Client: The target is DNA-directed RNA polymerase subunit omega: MLEPSIDLLQTKINSKYTLVTLSAKRARQISETKKVLVDNPKSHKYVGMALEEVYAEKLYLEEELSI

The starting binder is an antibody Fv: VH: EVQLQQSGAELVKPGASVKLSCKASGYTFTDYYIHWVKQRPGRGLEWIGRINPGKGDTKYNEKFKSKATLTVDKPSSTAYMQLSSLTSEDSAVYYCARQSLFIRYGMDYWGQGTTLTVSS VL: QAVVTQESALTTSPGETVTLTCRSSTGAVTTLNYANWVQEKPDHLFTGLIGGKGNRVPGVPARFSGSLIGNKAALTITGAQTEDEAIYFCALRYSGHWVFGGGTKLTVL

Folding the sequences together gives this model.
Amino acid sequence: MLEPSIDLLQTKINSKYTLVTLSAKRARQISETKKVLVDNPKSHKYVGMALEEVYAEKLYLEEELSI
Amino acid sequence: EVQLQQSGAELVKPGASVKLSCKASGYTFTDYYIHWVKQRPGRGLEWIGRINPGKGDTKYNEKFKSKATLTVDKPSSTAYMQLSSLTSEDSAVYYCARQSLFIRYGMDYWGQGTTLTVSS
Amino acid sequence: QAVVTQESALTTSPGETVTLTCRSSTGAVTTLNYANWVQEKPDHLFTGLIGGKGNRVPGVPARFSGSLIGNKAALTITGAQTEDEAIYFCALRYSGHWVFGGGTKLTVL
Repeated sequence: MLEPSIDLLQTKINSKYTLVTLSAKRARQISETKKVLVDNPKSHKYVGMALEEVYAEKLYLEEELSI
Repeated sequence: EVQLQQSGAELVKPGASVKLSCKASGYTFTDYYIHWVKQRPGRGLEWIGRINPGKGDTKYNEKFKSKATLTVDKPSSTAYMQLSSLTSEDSAVYYCARQSLFIRYGMDYWGQGTTLTVSS
Repeated sequence: QAVVTQESALTTSPGETVTLTCRSSTGAVTTLNYANWVQEKPDHLFTGLIGGKGNRVPGVPARFSGSLIGNKAALTITGAQTEDEAIYFCALRYSGHWVFGGGTKLTVL
């Protein structure tokens, strides 16, 4: 079972395209640092861990910074 | 371990220019903005601007647009700030600080500061 | 020309809860202002404490928390300790530009 669901993730980031892009960039960073921002991540994949971080509001959108 | 190592104190004359440096280590340089901040006694902190080391784009506080120029050297993981046409008002401690492009930690690590003294 | 205003000084005691505030001249502080809190200790030692949406920097004690209260950003220290004596700055983001408050000197007696 994937966690979190796409529906729950979109309550935090409305764009599916932005979700994919952000999670991929963060997953690369996790692979380099081995540091995950959520305790006891449920995913064993770095992209899944990055999505858990999105849901936990640890990551931000570039569009939020441009506003 | 994350470090931002700034260049040493500068004593300069009015009208000159100076280039301050901020060498980053312990993290991926292009994943973080570098901010520059001015501190004068009793005046708090003034944000000067920031640079995205990967893209090279900058944003400046309007007050500093004609004073400061921000650059980076990616191979050495070093950010620079040039201050031009120096006056006594430019005497201050200058800091660099990083901010993640992705993570909501704000300006989490700061350099030790560089003291600039502009004296006639 | 946004102005960010903080209390000039606050005094507290070990074990007490203290709240520092950060006000924007442009109106209510929102999550889009990405309130940041940094601590300055003697000899120009700056460390980040709280990032956007109250995210605590790793290694910062859990007694530090960030929030929005009454249209202001707030830093709450729950159970202040003597080592928390420092100057605390907030910074607010406006359209990609940042403005620092004047800083609050916290004394812990």

Where do they meet?

Consultant: Every structure and binding outcome here is a prediction from modelled complexes, not a measurement. Numbering is sequential along each chain; binder residues carry VH or VL, and the rest are the target's.

The site spans a helical face from Leu22 to Glu32, loop residue Leu37, and a loop running from Glu57 to Ile67. In CDR-H3, VH Phe102 rests against Leu22 and Gln29, while VH Arg104 lies along Lys58, Leu59 and Tyr60. VH Asp31 forms a salt bridge with Arg28, and VL Lys53 with Glu57.

Client: Is VH Tyr33→Leu likely to harm binding?

Consultant: Yes, it is likely harmful. This CDR-H1 tyrosine only grazes Leu65, yet with leucine the model finds no reliable binding mode. So faint a contact does not explain the loss, and the starting design remains the current lead.

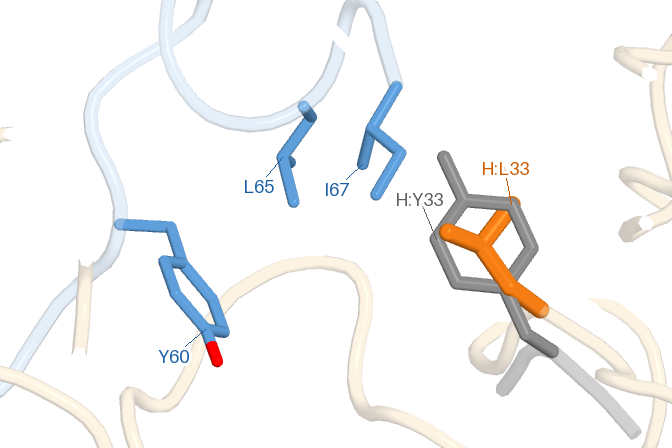
VH Tyr33→Leu near Tyr60, Leu65 and Ile67, with the old side chain gray, the new one orange and target residues blue. Each close-up shows one of several predicted models, with close polar atoms joined by dashes; the text goes by what most predictions agree on, which may be fewer bonds.

Client: Would VL Ser95→Lys make a stronger or a weaker candidate?

Consultant: Much stronger, it seems, and it becomes the current lead. The CDR-L3 serine brushes Ser66 and Ile67, whereas lysine makes no lasting contact. Elsewhere, VL Lys53 settles against Glu57 and VH Arg104 loses a salt bridge to Glu64. Extra positive charge may suit this acidic loop, but no direct contact accounts for the gain.

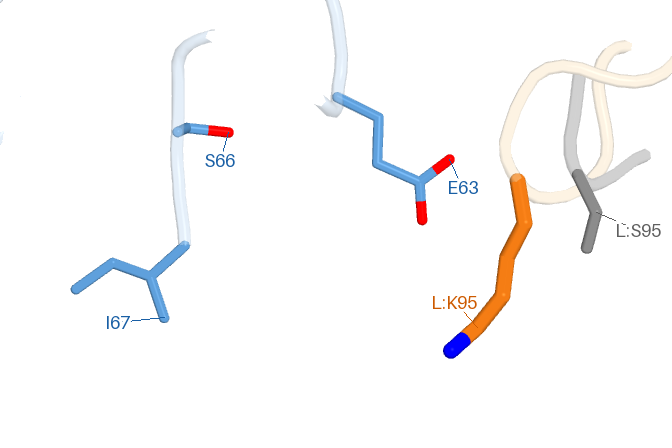
VL Ser95→Lys with Glu63, Ser66 and Ile67.

Client: Characterise the outcome of VH Arg104→Lys.

Consultant: Predicted binding is severely impaired, with no dependable placement on the target. Besides lying along Lys58 to Tyr60, the arginine hydrogen-bonds to the backbone of Lys58 and Leu59. Lysine keeps the charge, so what is missing is probably the flat guanidinium group with its several hydrogen-bond donors.

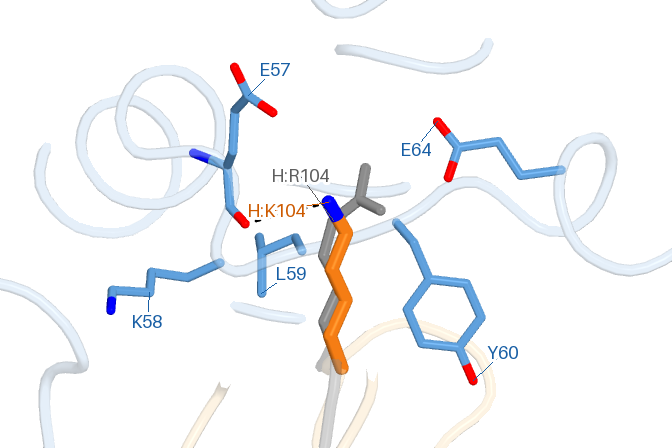
VH Arg104→Lys beside Glu57, Lys58, Leu59, Tyr60 and Glu64.

Client: How should VH Asp31→Val/VH Ser100→Asn/VL Arg93→Asn rank against the current lead?

Consultant: Far below it in the predictions, without a convincing complex. In the lead, VH Asp31 engages Arg28 and Gln29, the backbone of VH Ser100 hydrogen-bonds to Tyr60, and VL Arg93 pairs with Glu62. Removing both salt-bridging side chains could be costly, but this mutant cannot apportion the blame.

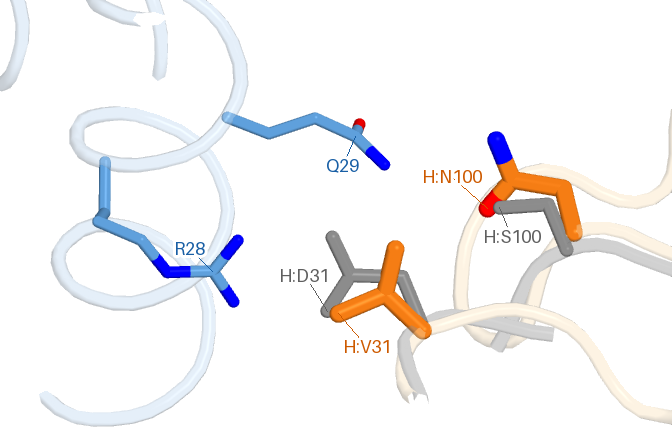
VH Asp31→Val and VH Ser100→Asn near Arg28 and Gln29, with the mutant laid onto the earlier design's pose.

Client: Is VH Tyr33→Leu/VH Asp57→Lys/VH Phe102→Tyr tolerated without loss of affinity?

Consultant: Yes, and predicted affinity even improves, so all three enter the current lead. VH Tyr102 keeps phenylalanine's contacts with Leu22, Lys25 and Gln29 and its backbone hydrogen bond with Tyr60, and also reaches Leu61. VH Leu33 sits against Glu62, which gains hydrogen bonds from VH Gln99 and the backbone of VH Leu101. VH Lys57, in CDR-H2, has no stable contact, like the aspartate before it.

No single substitution can take the credit. Since leucine at VH 33 hurt the starting design, its effect probably depends on its surroundings.

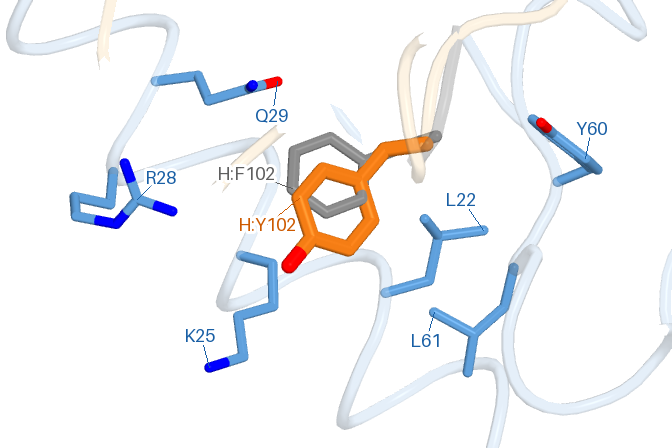
VH Phe102→Tyr among Leu22, Lys25, Arg28, Gln29, Tyr60 and Leu61.

Client: Does VH Tyr102→Glu give a better or a worse binder?

Consultant: A much worse one, by prediction, and no clear binding mode emerges. The ring lies between the helix and the loop, touching Leu22 and Leu61. Glutamate presumably puts a charge where nonpolar surface is needed, and nearby Lys25 does not appear to compensate.

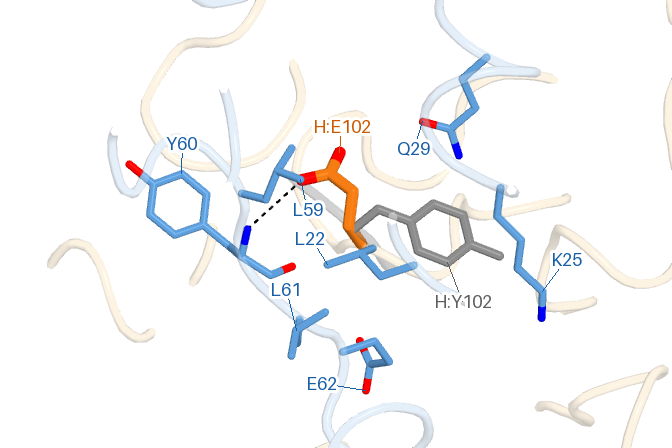
VH Tyr102→Glu with Leu22, Lys25, Gln29 and Leu59 through Glu62.

Client: Is VH Asp31→Arg/VH Tyr105→Gly/VL Lys53→Leu likely to be harmful?

Consultant: Yes, likely very harmful; the model cannot place this mutant with confidence. Arginine at VH 31 could pair with Glu32, but would face Arg28 with a like charge. Leucine at VL 53 cannot form the salt bridge to Glu57, and glycine at VH 105 gives up a light touch on Leu37. Any of these might contribute.

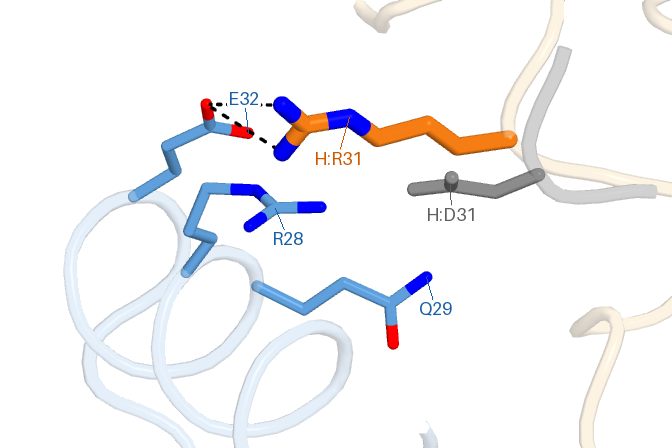
VH Asp31→Arg near Arg28, Gln29 and Glu32.

Client: Is VL Lys53→Asn a stronger or a weaker candidate?

Consultant: Far weaker, it seems, with no well-defined complex. This CDR-L2 lysine both leans on Glu57 and pairs with its charge. Asparagine is shorter and neutral, so this single substitution suggests that reach and positive charge matter here.

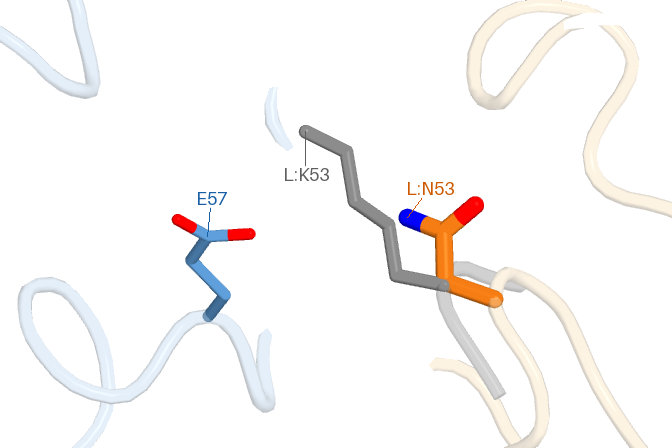
VL Lys53→Asn beside Glu57.

Client: How would you characterise VH Arg104→Phe?

Consultant: Computed binding is greatly impaired. Phenylalanine keeps the backbone pairing with Lys58 and still touches Leu59 and Tyr60, but loses the packing against Lys58 and the lead's hydrogen bonds to the backbone of Glu57 and Leu59. VH Gln99 also lets go of Glu62. Taken with the lysine mutant, this suggests that neither charge nor a flat surface suffices alone; arginine supplies both, plus the donors.

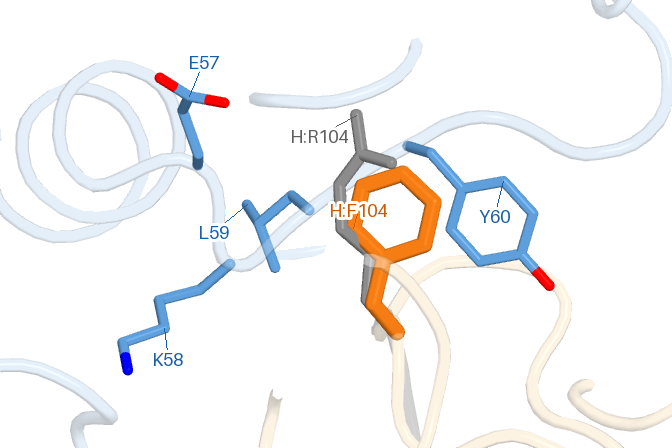
VH Arg104→Phe along Glu57, Lys58, Leu59 and Tyr60.

Client: Where does VH Tyr102→Gly rank against the current lead?

Consultant: It is predicted far below, and its position on the target is unresolved. Glycine could still offer the backbone hydrogen bond to Tyr60, but has no side chain to meet Leu22, Lys25, Gln29 or Leu61. Losing the ring thus seems damaging even without an added charge, and glycine may also loosen CDR-H3.

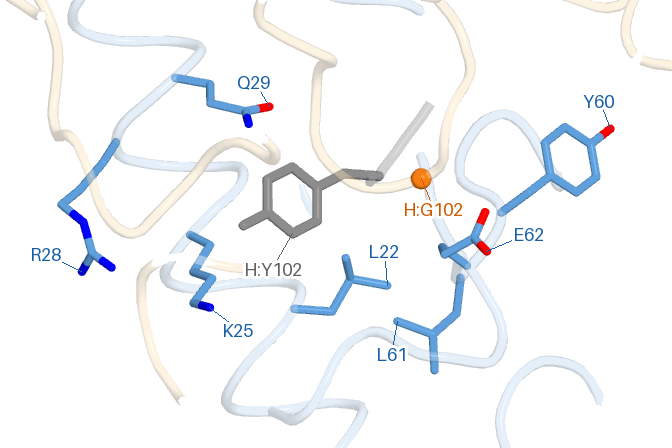
VH Tyr102→Gly with Leu22, Lys25, Arg28, Gln29 and Tyr60 through Glu62.

Client: Is VH Arg50→Ser tolerated without loss of affinity?

Consultant: Yes, modelled affinity actually rises, and this mutant is now the current lead. The CDR-H2 arginine has no persistent target contact, and serine only skims Leu65. The gains are among its neighbours: VH Leu33 and VH Asn52 close against Leu65, and VH Asn52 hydrogen-bonds to its backbone. Removing a bulky, charged side chain plausibly makes room for that leucine.

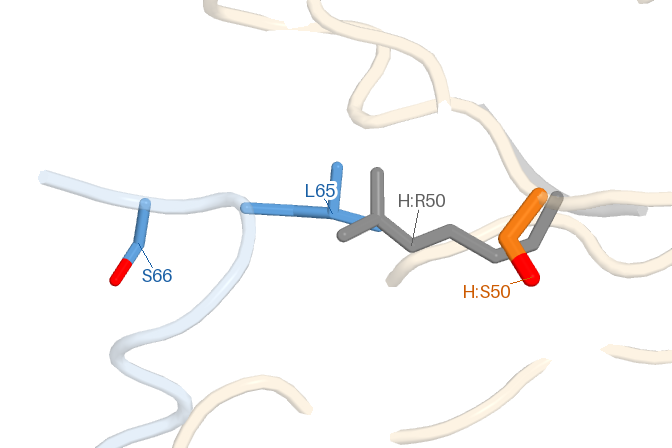
VH Arg50→Ser near Leu65 and Ser66.

Client: Does VH Lys59→Arg/VL Arg93→Tyr/VL Gly96→His make the binder better or worse?

Consultant: Much worse, the predictions say, with no trustworthy docking. In the lead, VH Lys59 pairs with Glu64, VL Arg93 pairs with Glu62, and VL Gly96 just meets Glu64. Tyrosine removes one charge partner, while arginine and histidine may crowd Glu64. Their separate effects are unknown.

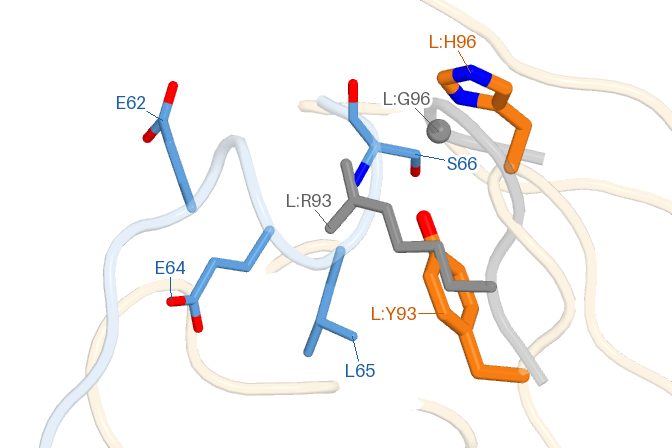
VL Arg93→Tyr and VL Gly96→His near Glu62, Glu64, Leu65 and Ser66.

Client: Is VH Ser100→Asn alone likely to harm binding?

Consultant: Yes, likely by a wide margin. Its backbone hydrogen bond to Tyr60 survives, but VH Gln99 and VH Leu101 both lose their hydrogen bonds to Glu62, and VH Lys57 loses the contact it has by now made with Leu65. The larger side chain may distort CDR-H3, so that its neighbours pay the price.

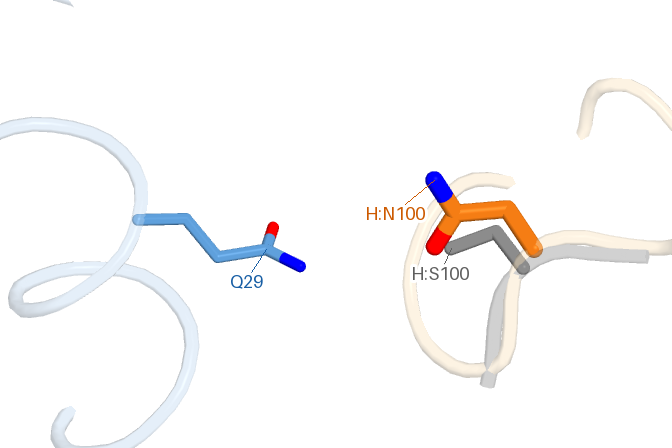
VH Ser100→Asn near Gln29.

Client: Would VH Tyr102→Gln/VH Tyr105→Val/VL Lys53→Asn be stronger or weaker?

Consultant: Much weaker, it appears. VH Gln102 retains Lys25, Gln29 and the backbone bond with Tyr60, but loses Leu22 and Leu61. VH Val105 sits more firmly against Leu37, while VL Asn53 no longer holds Glu57. The binder shifts, with VH Leu33 and VH Asn52 moving from Leu65 to Ile67. The VL substitution was already damaging alone, so the other two cannot be judged separately.

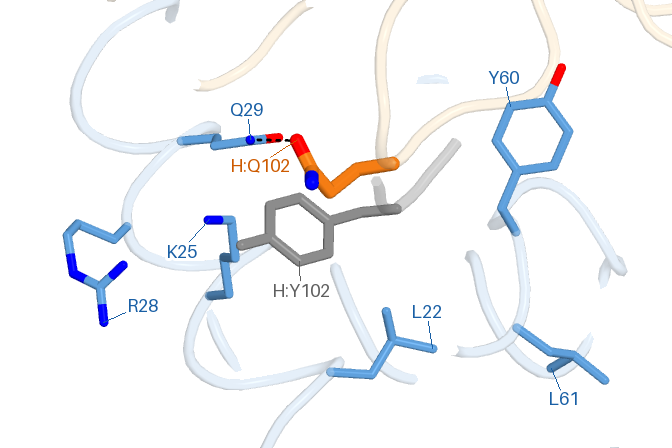
VH Tyr102→Gln among Leu22, Lys25, Arg28, Gln29, Tyr60 and Leu61.

Client: Characterise the outcome of VL Gly96→Leu.

Consultant: Binding is predicted to be impaired. Leucine presses against Glu64, which glycine only grazes, but the salt bridge from VH Lys59 to that glutamate disappears. A nonpolar contact with an acidic residue seems a poor exchange for its charge partner.

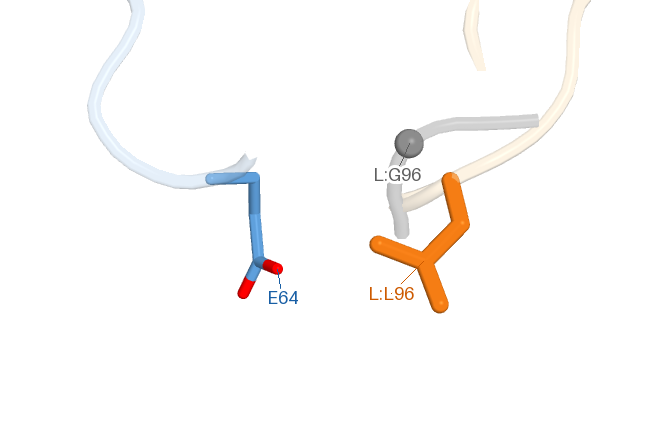
VL Gly96→Leu beside Glu64.

Client: How should VH Tyr102→Trp/VH Ile103→Val/VL Gly96→Arg rank against the current lead?

Consultant: Far below in the modelling, which settles on no credible complex. Tryptophan may be too large for the tyrosine's place between Leu22 and Leu61. Valine shortens an isoleucine that contacts Arg26 and Leu37, and arginine adds bulk beside Glu64, despite its complementary charge. None of these explanations is tested in isolation.

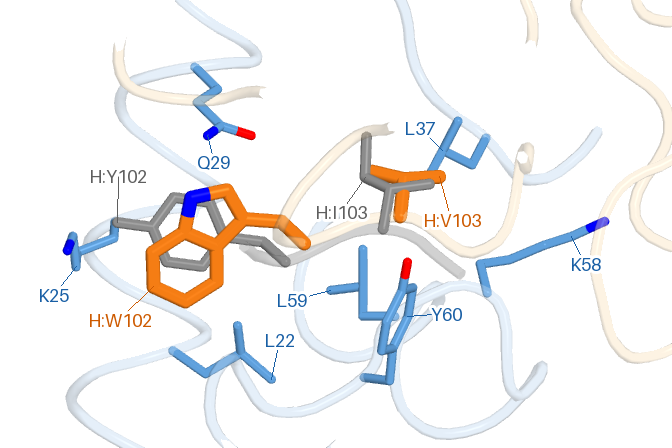
VH Tyr102→Trp and VH Ile103→Val with Leu22, Lys25, Gln29, Leu37 and Lys58 through Tyr60.

Client: Which design comes out best overall?

Consultant: The one carrying VH Tyr33→Leu/VH Arg50→Ser/VH Asp57→Lys/VH Phe102→Tyr/VL Ser95→Lys. It is predicted to bind far better than the starting design, with a confidently modelled interface.

Its sequence is: VH: EVQLQQSGAELVKPGASVKLSCKASGYTFTDYLIHWVKQRPGRGLEWIGSINPGKGKTKYNEKFKSKATLTVDKPSSTAYMQLSSLTSEDSAVYYCARQSLYIRYGMDYWGQGTTLTVSS VL: QAVVTQESALTTSPGETVTLTCRSSTGAVTTLNYANWVQEKPDHLFTGLIGGKGNRVPGVPARFSGSLIGNKAALTITGAQTEDEAIYFCALRYKGHWVFGGGTKLTVL

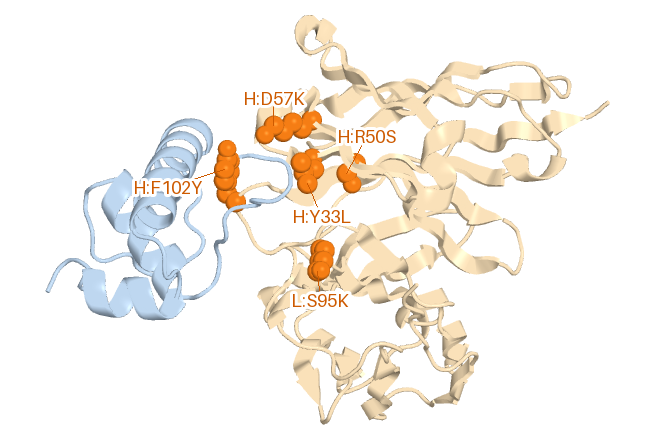
The whole final complex, with the target pale blue, the binder pale orange and side chains that differ from the start as orange spheres.

Client: What does this target want from a binder?

Consultant: The predictions favor a CDR-H3 that bonds to the target's backbone from Glu57 to Glu62. That means arginine at VH 104, a small serine at VH 100, and a tyrosine or phenylalanine ring at VH 102 to meet the helix at Leu22, Lys25 and Gln29.

Around that core they favor complementary charges: VL Lys53 for Glu57, VH Lys59 for Glu64, VL Arg93 for Glu62 and VH Asp31 for Arg28, though only the first was changed on its own. They also favor a small residue at VH 50, which seems to let VH Leu33 and VH Asn52 gather around Leu65, and lysine at VL 95, for reasons the contacts leave open.

They argue against lysine or phenylalanine at VH 104, glutamate or glycine at VH 102, asparagine at VH 100, a neutral residue at VL 53, and bulk at VL 96 that could part Glu64 from its charge partner.